The target is the CRISPR system Cms protein Csm2, from Bacteroidota.

Target sequence: MAQPRQQDQRRGRENQPPRQWVDDFDPKWIQKGIDKTGISFCEKFGKFLKEQNLSSSQIRNVFGELKRIQMKGFESEKTAFLLLKPKMSYAVSREGKESLKELSKVFNKAYDAVDTESDNGTTHFNNLVDFMESVLAYHKAYGGK

Starting minibinder sequence: MSERERKKRLLEEIRKEIERLRKNNKDIDQDDVDFMFEILDIMEKIESEDDLKSAVKLLLDIAIDNDMDKSLLELVIFLYREVFYN

Here is the predicted structure of the unmutated complex.
Amino acid sequence: MAQPRQQDQRRGRENQPPRQWVDDFDPKWIQKGIDKTGISFCEKFGKFLKEQNLSSSQIRNVFGELKRIQMKGFESEKTAFLLLKPKMSYAVSREGKESLKELSKVFNKAYDAVDTESDNGTTHFNNLVDFMESVLAYHKAYGGK
Amino acid sequence: MSERERKKRLLEEIRKEIERLRKNNKDIDQDDVDFMFEILDIMEKIESEDDLKSAVKLLLDIAIDNDMDKSLLELVIFLYREVFYN
């Protein structure tokens, strides 16, 4: 009696570590603007975050600050932008939820793609806002049944 | 004393007090300590008074929202007061 082909379904414990959402992130979505692949990522990731029951409160705190910076002007708010990364890291460290850690990793990669020291910094920042807004929109979209 | 020297001294005093609290309270939340040091590192590089005030206000807001340990929160409040009312 073979039970067993379930070892074919063993998650990669003997293989490479499971692929994380951050591994599929592409900095060009921030540096060049989001494309169709980027939108598809935002939809799948937003859906995943909702299915993992990540509440919107932590996402909204970071996203709200992004929108505040955008409204005031990125060039005048670079200090507030610099503080977003430690803010996210601190919020994540106080939560044990794995989906928030995955969001933080994706956010940090997107954040790092913003070149604050170049003439392109505001453009990169606006693309970061667009990216995060898309993730949040899909997170909300999958919240109703 | 210059404003730059006053800021440097103030931030050094905050660092020393964090270390004192850490040594005297083994249950202190290390995540709170790590966050404080990271923010202090950023604040040391800030040249503009307006930017420093913004950073300190954000520090206070984040500390409150994340229920930072009371002794460290009191330090944040002290730092806020020194920066805004100095």

None of these binders has been made or assayed; their structures and binding outcomes are all predictions.

The first trial, K57R+N66G, is inferior by the score to the starting sequence, which stays as the working design. The binder's Asn66, in helix 3, rests against the target's Tyr90 and Arg94. Glycine keeps the backbone hydrogen bond to Arg94 but has no side chain to supply that packing. Binder position 57 makes no lasting contact as lysine or arginine, so the lost packing is the likelier cause.

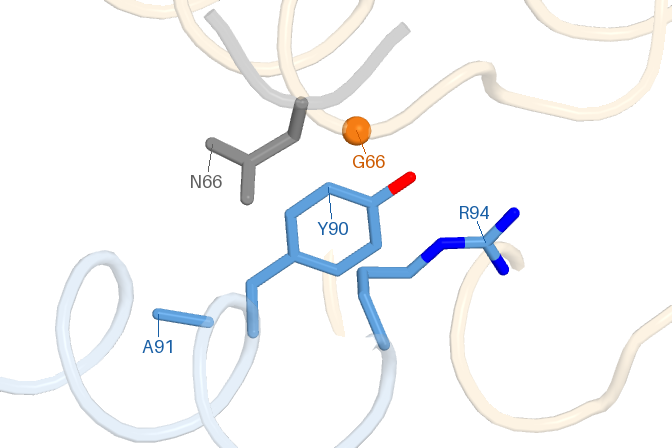
N66G beside target Tyr90, Ala91 and Arg94, with the old side chain in gray, the new residue in orange and the target's residues in blue. Only one of the repeated predictions is pictured each time, with dashes for its possible hydrogen bonds; a bond that most other predictions lack is treated as absent in the text.

With F35M+D51G+M68A, the modelled interface deteriorates. In the working design, Phe35 in helix 2 lies against the target's Pro86 and Tyr90, the loop residue Met68 also meets Tyr90, and Asp51 in helix 3 grazes target Thr79. The variant cannot be placed reliably, so its contacts are unknown. Removing an aromatic ring and shortening a methionine together may leave Tyr90 too little nonpolar surface to rest on.

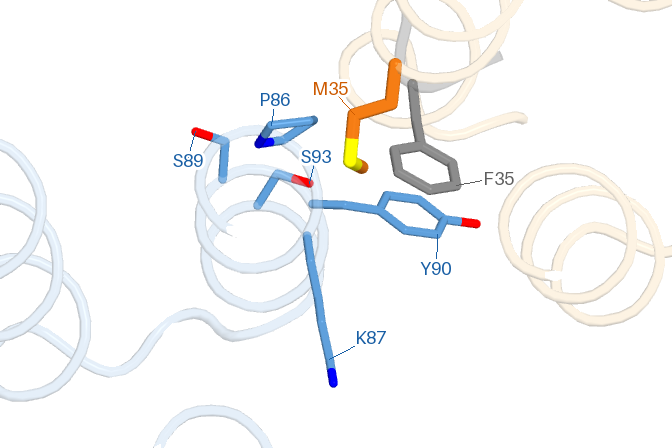
F35M, overlaid on the earlier pose, with target Pro86, Tyr90 and their neighbours.

D31E+F35Y is far inferior by the score. Both replacements fall in the binder's helix 2, where Asp31 contacts target Ser93 and Phe35 covers target Pro86 and Tyr90. Although they add only a methylene and a hydroxyl, no dependable binding arrangement emerges. This face of the helix may have little room for extra polar bulk, but either replacement could be responsible.

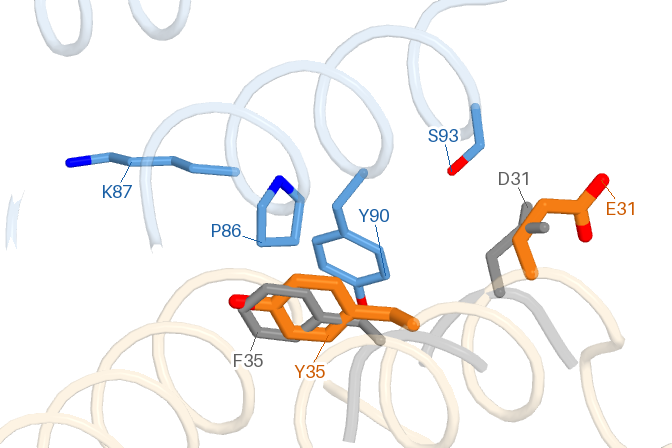
F35Y and D31E near target Pro86, Lys87, Tyr90 and Ser93.

Next comes E3K+K45E+A55L, and the modelled interface deteriorates. The charge reversals, in binder helices 1 and 2, have no stable contact with the target before or after. In helix 3, Leu55 presses against target Thr79 and Leu83, which alanine only brushes, while the binder's Ile42 loses its contact with Leu83. The larger side chain may be displacing useful packing as it makes its own.

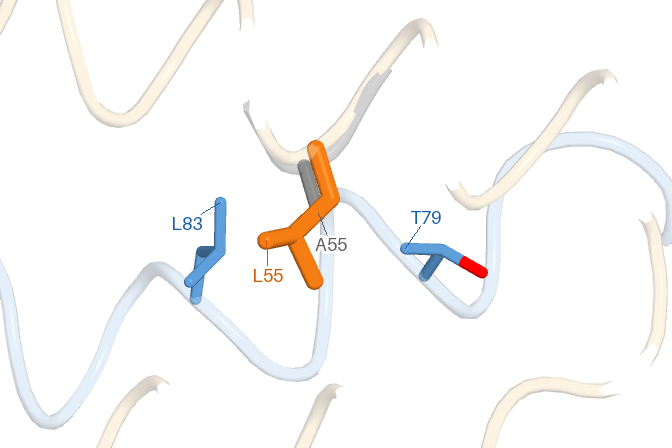
A55L next to target Thr79 and Leu83.

Under D32E+D67Y, the modelled interface deteriorates sharply. The binder's Asp32, in helix 2, sits against target Tyr90, hydrogen-bonds to it and forms a salt bridge with target Arg94, which also bonds to the backbone of the binder's loop residue Asp67. The variant has no trustworthy placement. Glutamate may carry the charge too far out for this network, or tyrosine may disturb the loop.

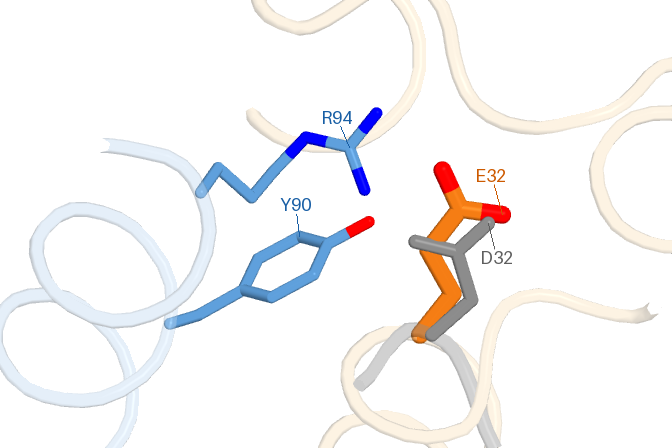
D32E, superimposed on the earlier pose, with target Tyr90 and Arg94.

The trial D29E+D32V+F35E is far inferior by the score. The binder's loop residue Asp29 and its Asp32 both pair with target Arg94, and its Phe35 supplies a nonpolar face for target Pro86 and Tyr90. The model cannot settle where the variant sits. Plausible causes are that valine cannot make the polar bonds of Asp32 and that Glu35 puts a charge in place of a packed ring.

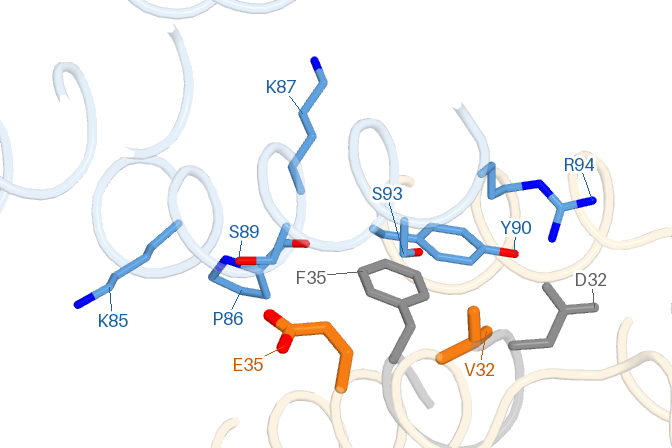
F35E and D32V, laid onto the earlier pose, among target residues including Pro86, Tyr90 and Arg94.

By the score, D31S+F35L+L58Y is inferior to the working design. On the binder, Leu35 keeps the phenylalanine's partners, and Ser31 meets target Tyr90 where aspartate meets target Ser93. Tyr58, in binder helix 3, retains contact with target Leu83, hydrogen-bonds to its backbone and reaches target Lys87. However, the binder's Ile62 loses its packing with Lys87, and its Asn66 with target Arg94. Those losses may outweigh the new bond.

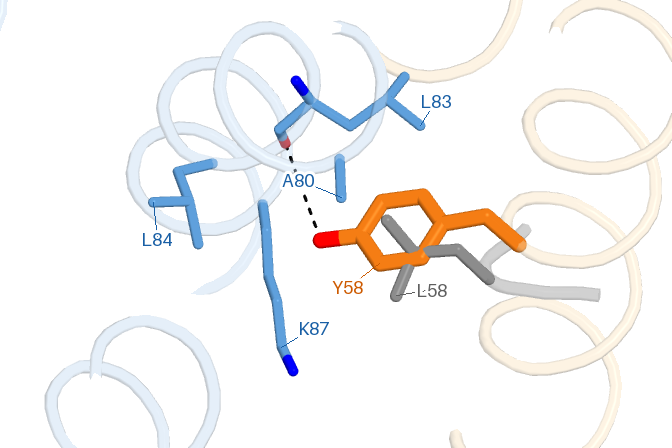
L58Y with target Ala80, Leu83, Leu84 and Lys87.

With K45G alone, the modelled interface improves, and the variant becomes the working design. Neither lysine nor glycine at this helix 2 position holds a contact with the target, but the binder's Ile39 now reaches target Leu83. The benefit therefore seems indirect: glycine at the end of the helix may let it settle a little differently against the target.

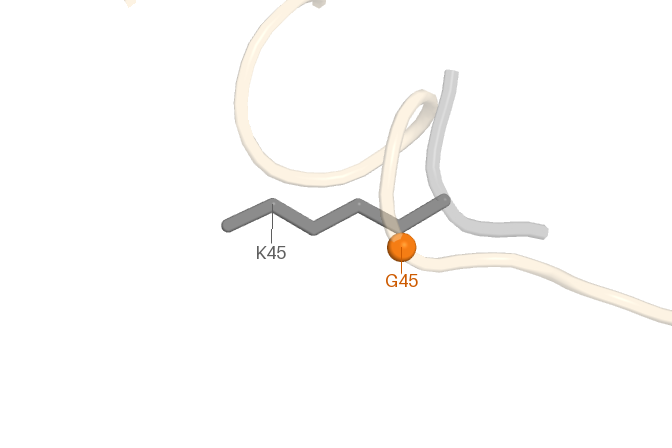
K45G on the binder, with no target residue near enough to draw.

D29N+D32E+M68T makes the modelled interface deteriorate greatly. Asparagine removes the charge that binder Asp29 offers target Arg94, glutamate lengthens the side chain linking binder position 32 to Arg94 and target Tyr90, and threonine shortens a loop residue that leans on Tyr90. No reliable complex is predicted. D32E has again accompanied a large loss, which suggests that reach matters here, though other replacements share the suspicion.

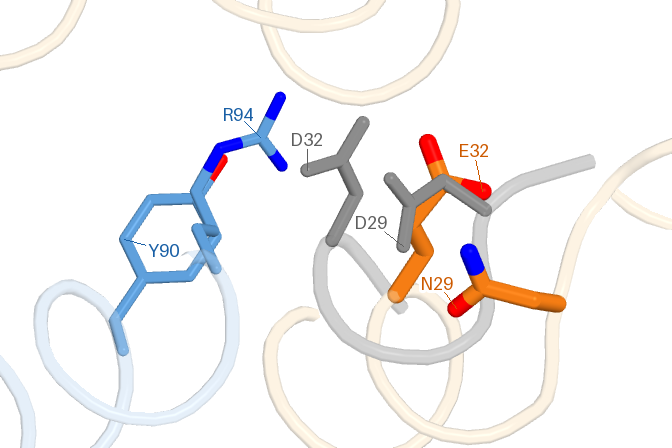
D32E and D29N, overlaid on the earlier pose, with target Tyr90 and Arg94.

The combination F35E+D51E+L58Y is far inferior by the score. The working design's Phe35 covers target Pro86 and Tyr90, its Leu58 lies against target Ala80 and Leu83, and its Asp51 skims target Thr79. The variant's placement is too uncertain to read new contacts. A carboxylate is costly to strip of water, making Glu35 a reasonable suspect at a largely nonpolar site.

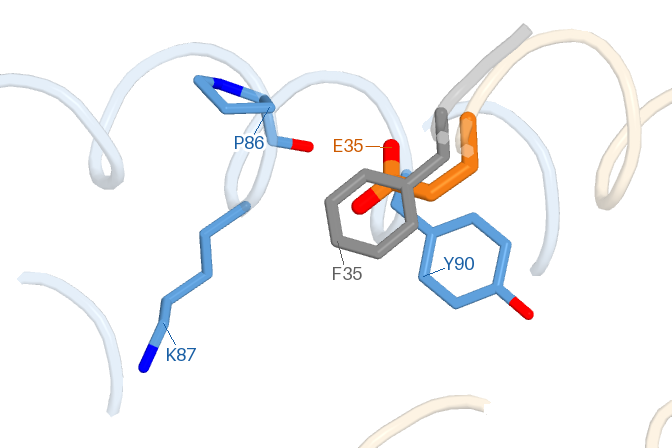
F35E beside target Pro86, Lys87 and Tyr90.

For F35L+D51Y+M68I, the modelled interface deteriorates severely. Binder Phe35 and Met68, both partners of target Tyr90, change together, while a bulky ring replaces Asp51 near target Thr79, and the binder's position becomes uncertain. Leu35 keeps its contacts in the earlier D31S+F35L+L58Y variant, so the trouble here may lie in the other replacements or in the combination.

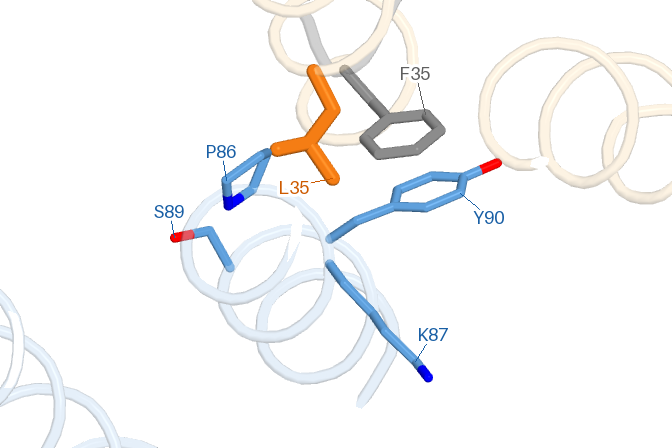
F35L, superimposed on the earlier pose, with target Pro86, Lys87, Ser89 and Tyr90.

D32P+I42Y+L58N comes out far inferior by the score. No convincing placement is found, and each replacement offers a possible reason. Proline removes binder Asp32's bonds to target Tyr90 and Arg94 and can distort a helix. Tyrosine may crowd the spot where binder Ile42, in helix 2, fits against target Leu82, Leu83 and Pro86. Asparagine presents a polar group to target Ala80 and Leu83.

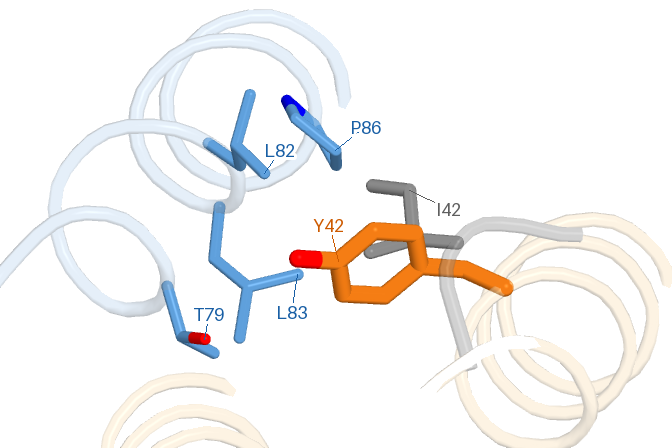
I42Y with target Thr79, Leu82, Leu83 and Pro86.

S54T+D67G is superior by the score, and both replacements are carried forward. In binder helix 3, Ser54 has no persistent contact, whereas threonine, with its extra methyl group, rests against target Thr79. In the loop, the working design's Asp67 by now only brushes target Arg94, and glycine restores a backbone hydrogen bond to it, perhaps through its greater conformational freedom. Either gain, or both, could account for the result.

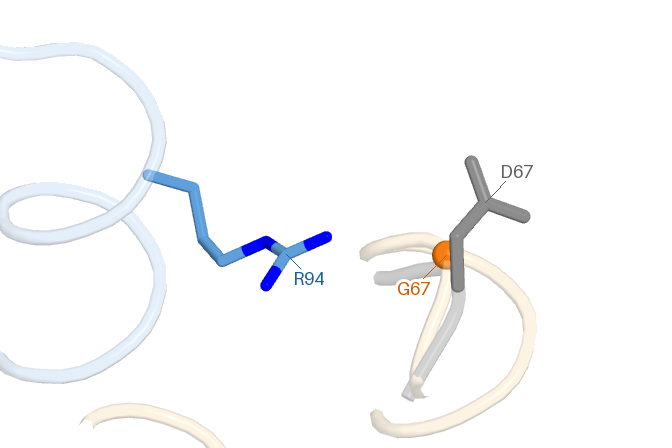
D67G next to target Arg94.

With D29P+E38S+I46L, the modelled interface improves, giving a new working design. In a binder loop, Leu46 sits against target Thr79, which isoleucine only grazes, and binder Asp51 gains a hydrogen bond to the same threonine. Meanwhile the binder's Pro29 gives up the salt bridge to target Arg94, and its Ser38, in helix 2, keeps only a trace of the glutamate's contact with target Pro86. The gains around Thr79 may outweigh these losses, and proline may also steady its loop.

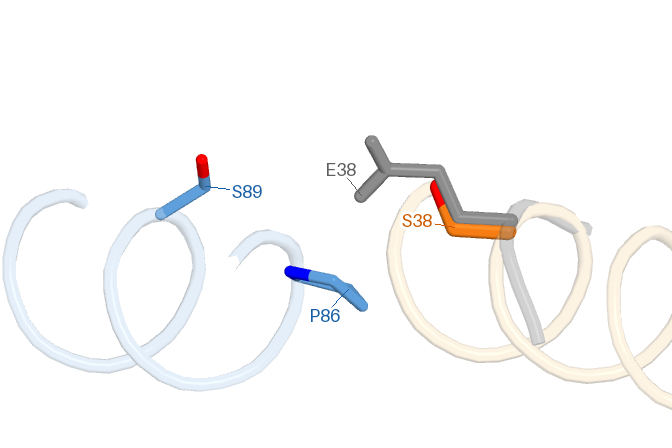
E38S near target Pro86 and Ser89.

The single replacement D32N is far inferior by the score. Asparagine is nearly the size of aspartate and can still hydrogen-bond, but it lacks the charge for a salt bridge with target Arg94. This change alone leaves the binder without a dependable placement. The carboxylate at position 32 thus appears central, perhaps more so now that binder position 29 no longer offers one.

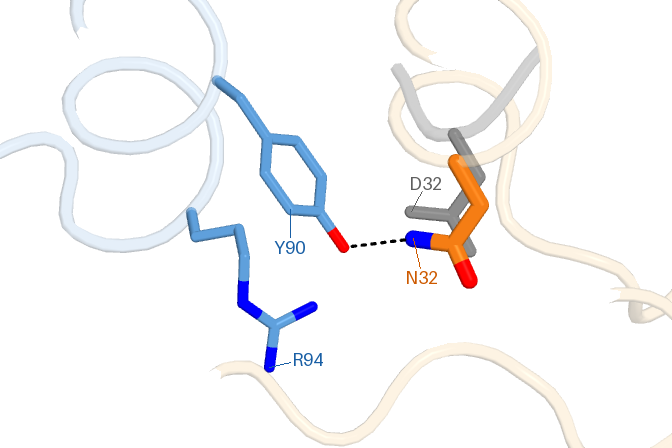
D32N with target Tyr90 and Arg94.

In the trial D27E+I42V+E74A, the modelled interface deteriorates. Binder positions 27, in a loop, and 74, in helix 4, form no regular contact in either version. The binder's Val42 still meets target Leu82 and Leu83 but, one carbon smaller than isoleucine, no longer reaches target Pro86. That thinner coverage is the most visible explanation, though the other replacements may contribute.

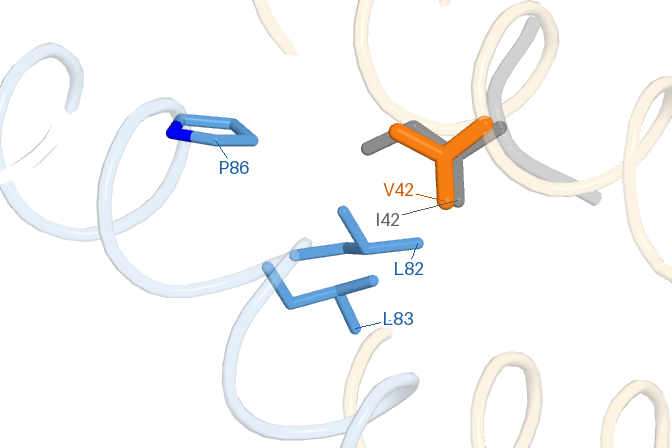
I42V beside target Leu82, Leu83 and Pro86.

I14L+D31A+I39V proves superior by the score and passes into the working design. Just before the change, binder Asp31 touches and hydrogen-bonds to target Ser93 and has a salt bridge with target Arg94. Alanine trades these polar bonds for packing against target Tyr90, Ser93 and Arg94, a site that may suit a small, helix-favoring residue. The binder's Val39 keeps target Leu83 but loses target Pro86, its Ala55 loses Leu83, and position 14 in helix 1 stays out of contact. Ala31 is a plausible source of the gain, but it is not tested alone.

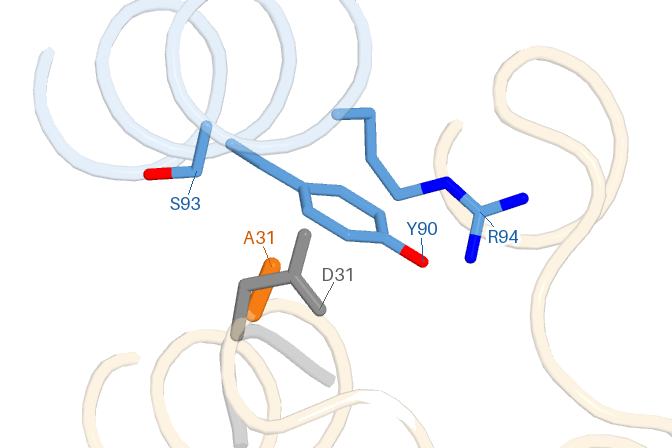
D31A with target Tyr90, Ser93 and Arg94.

Under S38A+I42D+A63V, the modelled interface deteriorates steeply. The binder's Asp42 loses target Pro86 and sets a charge against target Leu82 and Leu83, probably a poor match for those nonpolar side chains. The backbone bond from binder Gly67 to target Arg94 also disappears. Binder position 38 still only skims Pro86, and position 63 in helix 3 remains without a stable target contact.

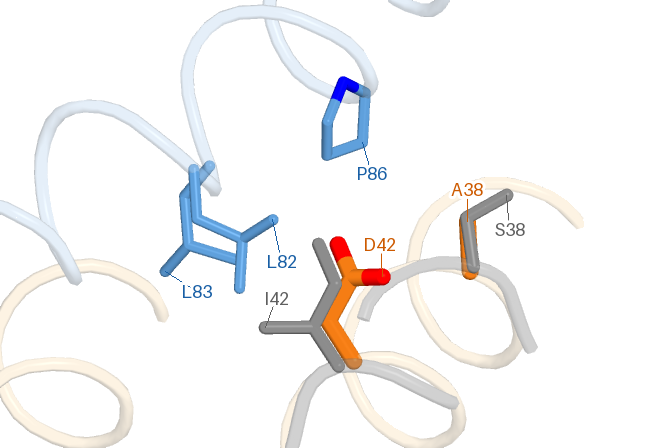
I42D and S38A near target Leu82, Leu83 and Pro86.

By the score, P29Q+D32N+N66D is far inferior. The binder's Asn32 keeps the hydrogen bond to target Tyr90 but loses its packing there and the salt bridge to target Arg94. Binder Asp66 adds packing against Arg94 without forming a salt bridge, and Gln29 remains as marginal as proline. Binder Ala31 also slips from target Tyr90 and Ser93, and binder Leu58 from target Ala80. Given the result for D32N alone, an acid at position 66 appears unable to stand in for the one at 32.

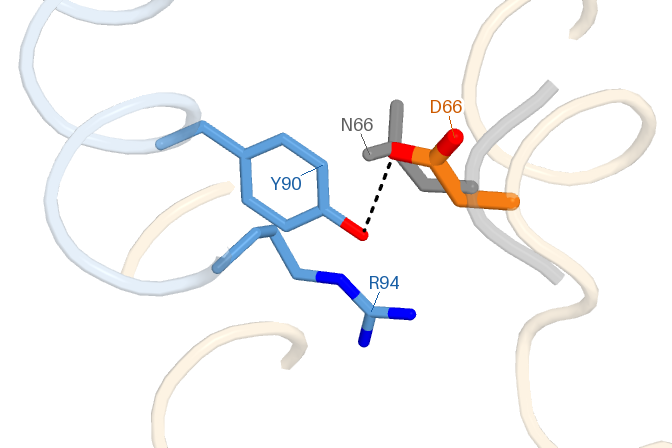
N66D, with the old binder laid onto the new pose, beside target Tyr90 and Arg94.

The best design overall is the one reached with I14L+D31A+I39V, which also carries K45G, S54T+D67G and D29P+E38S+I46L. It is far superior to the start by the score, and its interface is predicted with confidence.

Final sequence: MSERERKKRLLEELRKEIERLRKNNKDIPQADVDFMFSVLDIMEGLESEDDLKTAVKLLLDIAIDNGMDKSLLELVIFLYREVFYN

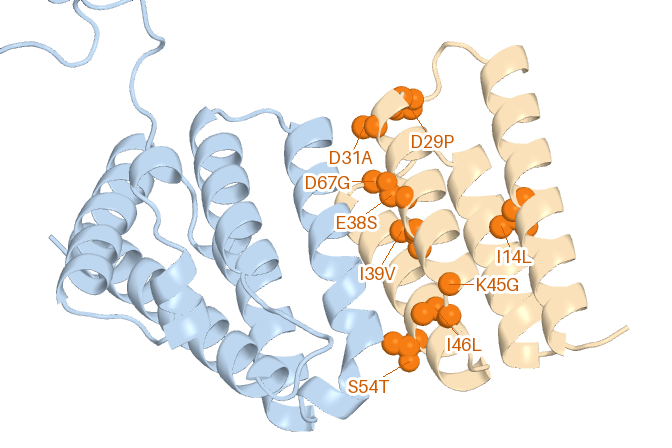
The whole final complex, with the target in pale blue, the binder in pale orange and the side chains that differ from the start as orange spheres.

The predictions favor a binder that combines a precise polar anchor at the target's Tyr90 and Arg94 with nonpolar coverage of the helical surface running back to Thr79. The best-supported requirement is aspartate at binder position 32, which engages both Tyr90 and Arg94. Every variant that replaces it fares far worse, including the isolated change to asparagine. Around it, the favored binder surrounds Tyr90 with a small Ala31, an aromatic Phe35, and Ile62, Asn66 and Met68, while the backbone at positions 66 and 67 bonds to Arg94. The additional salt bridges from positions 29 and 31 appear dispensable.

Along the target's Ala80, Leu82, Leu83 and Pro86, the models favor moderately sized aliphatic side chains, namely the binder's Val39, Ile42 and Leu58, with Phe35 also covering Pro86. At target Thr79, they favor packing from binder Leu46 and Thr54 and a hydrogen bond from binder Asp51. Glycine at position 45 helps the predicted fit without a direct contact.

The predictions argue against changing the charge or length of binder Asp32, replacing Phe35 or Met68, stripping the side chain from Asn66, making position 42 smaller, charged or aromatic, and adding bulk at 55 or 58. Apart from the effects of D32N and K45G, these preferences are inferred from combined replacements. Throughout, a new contact is best weighed against the existing ones it displaces, since several variants gain locally and are still predicted to bind less well.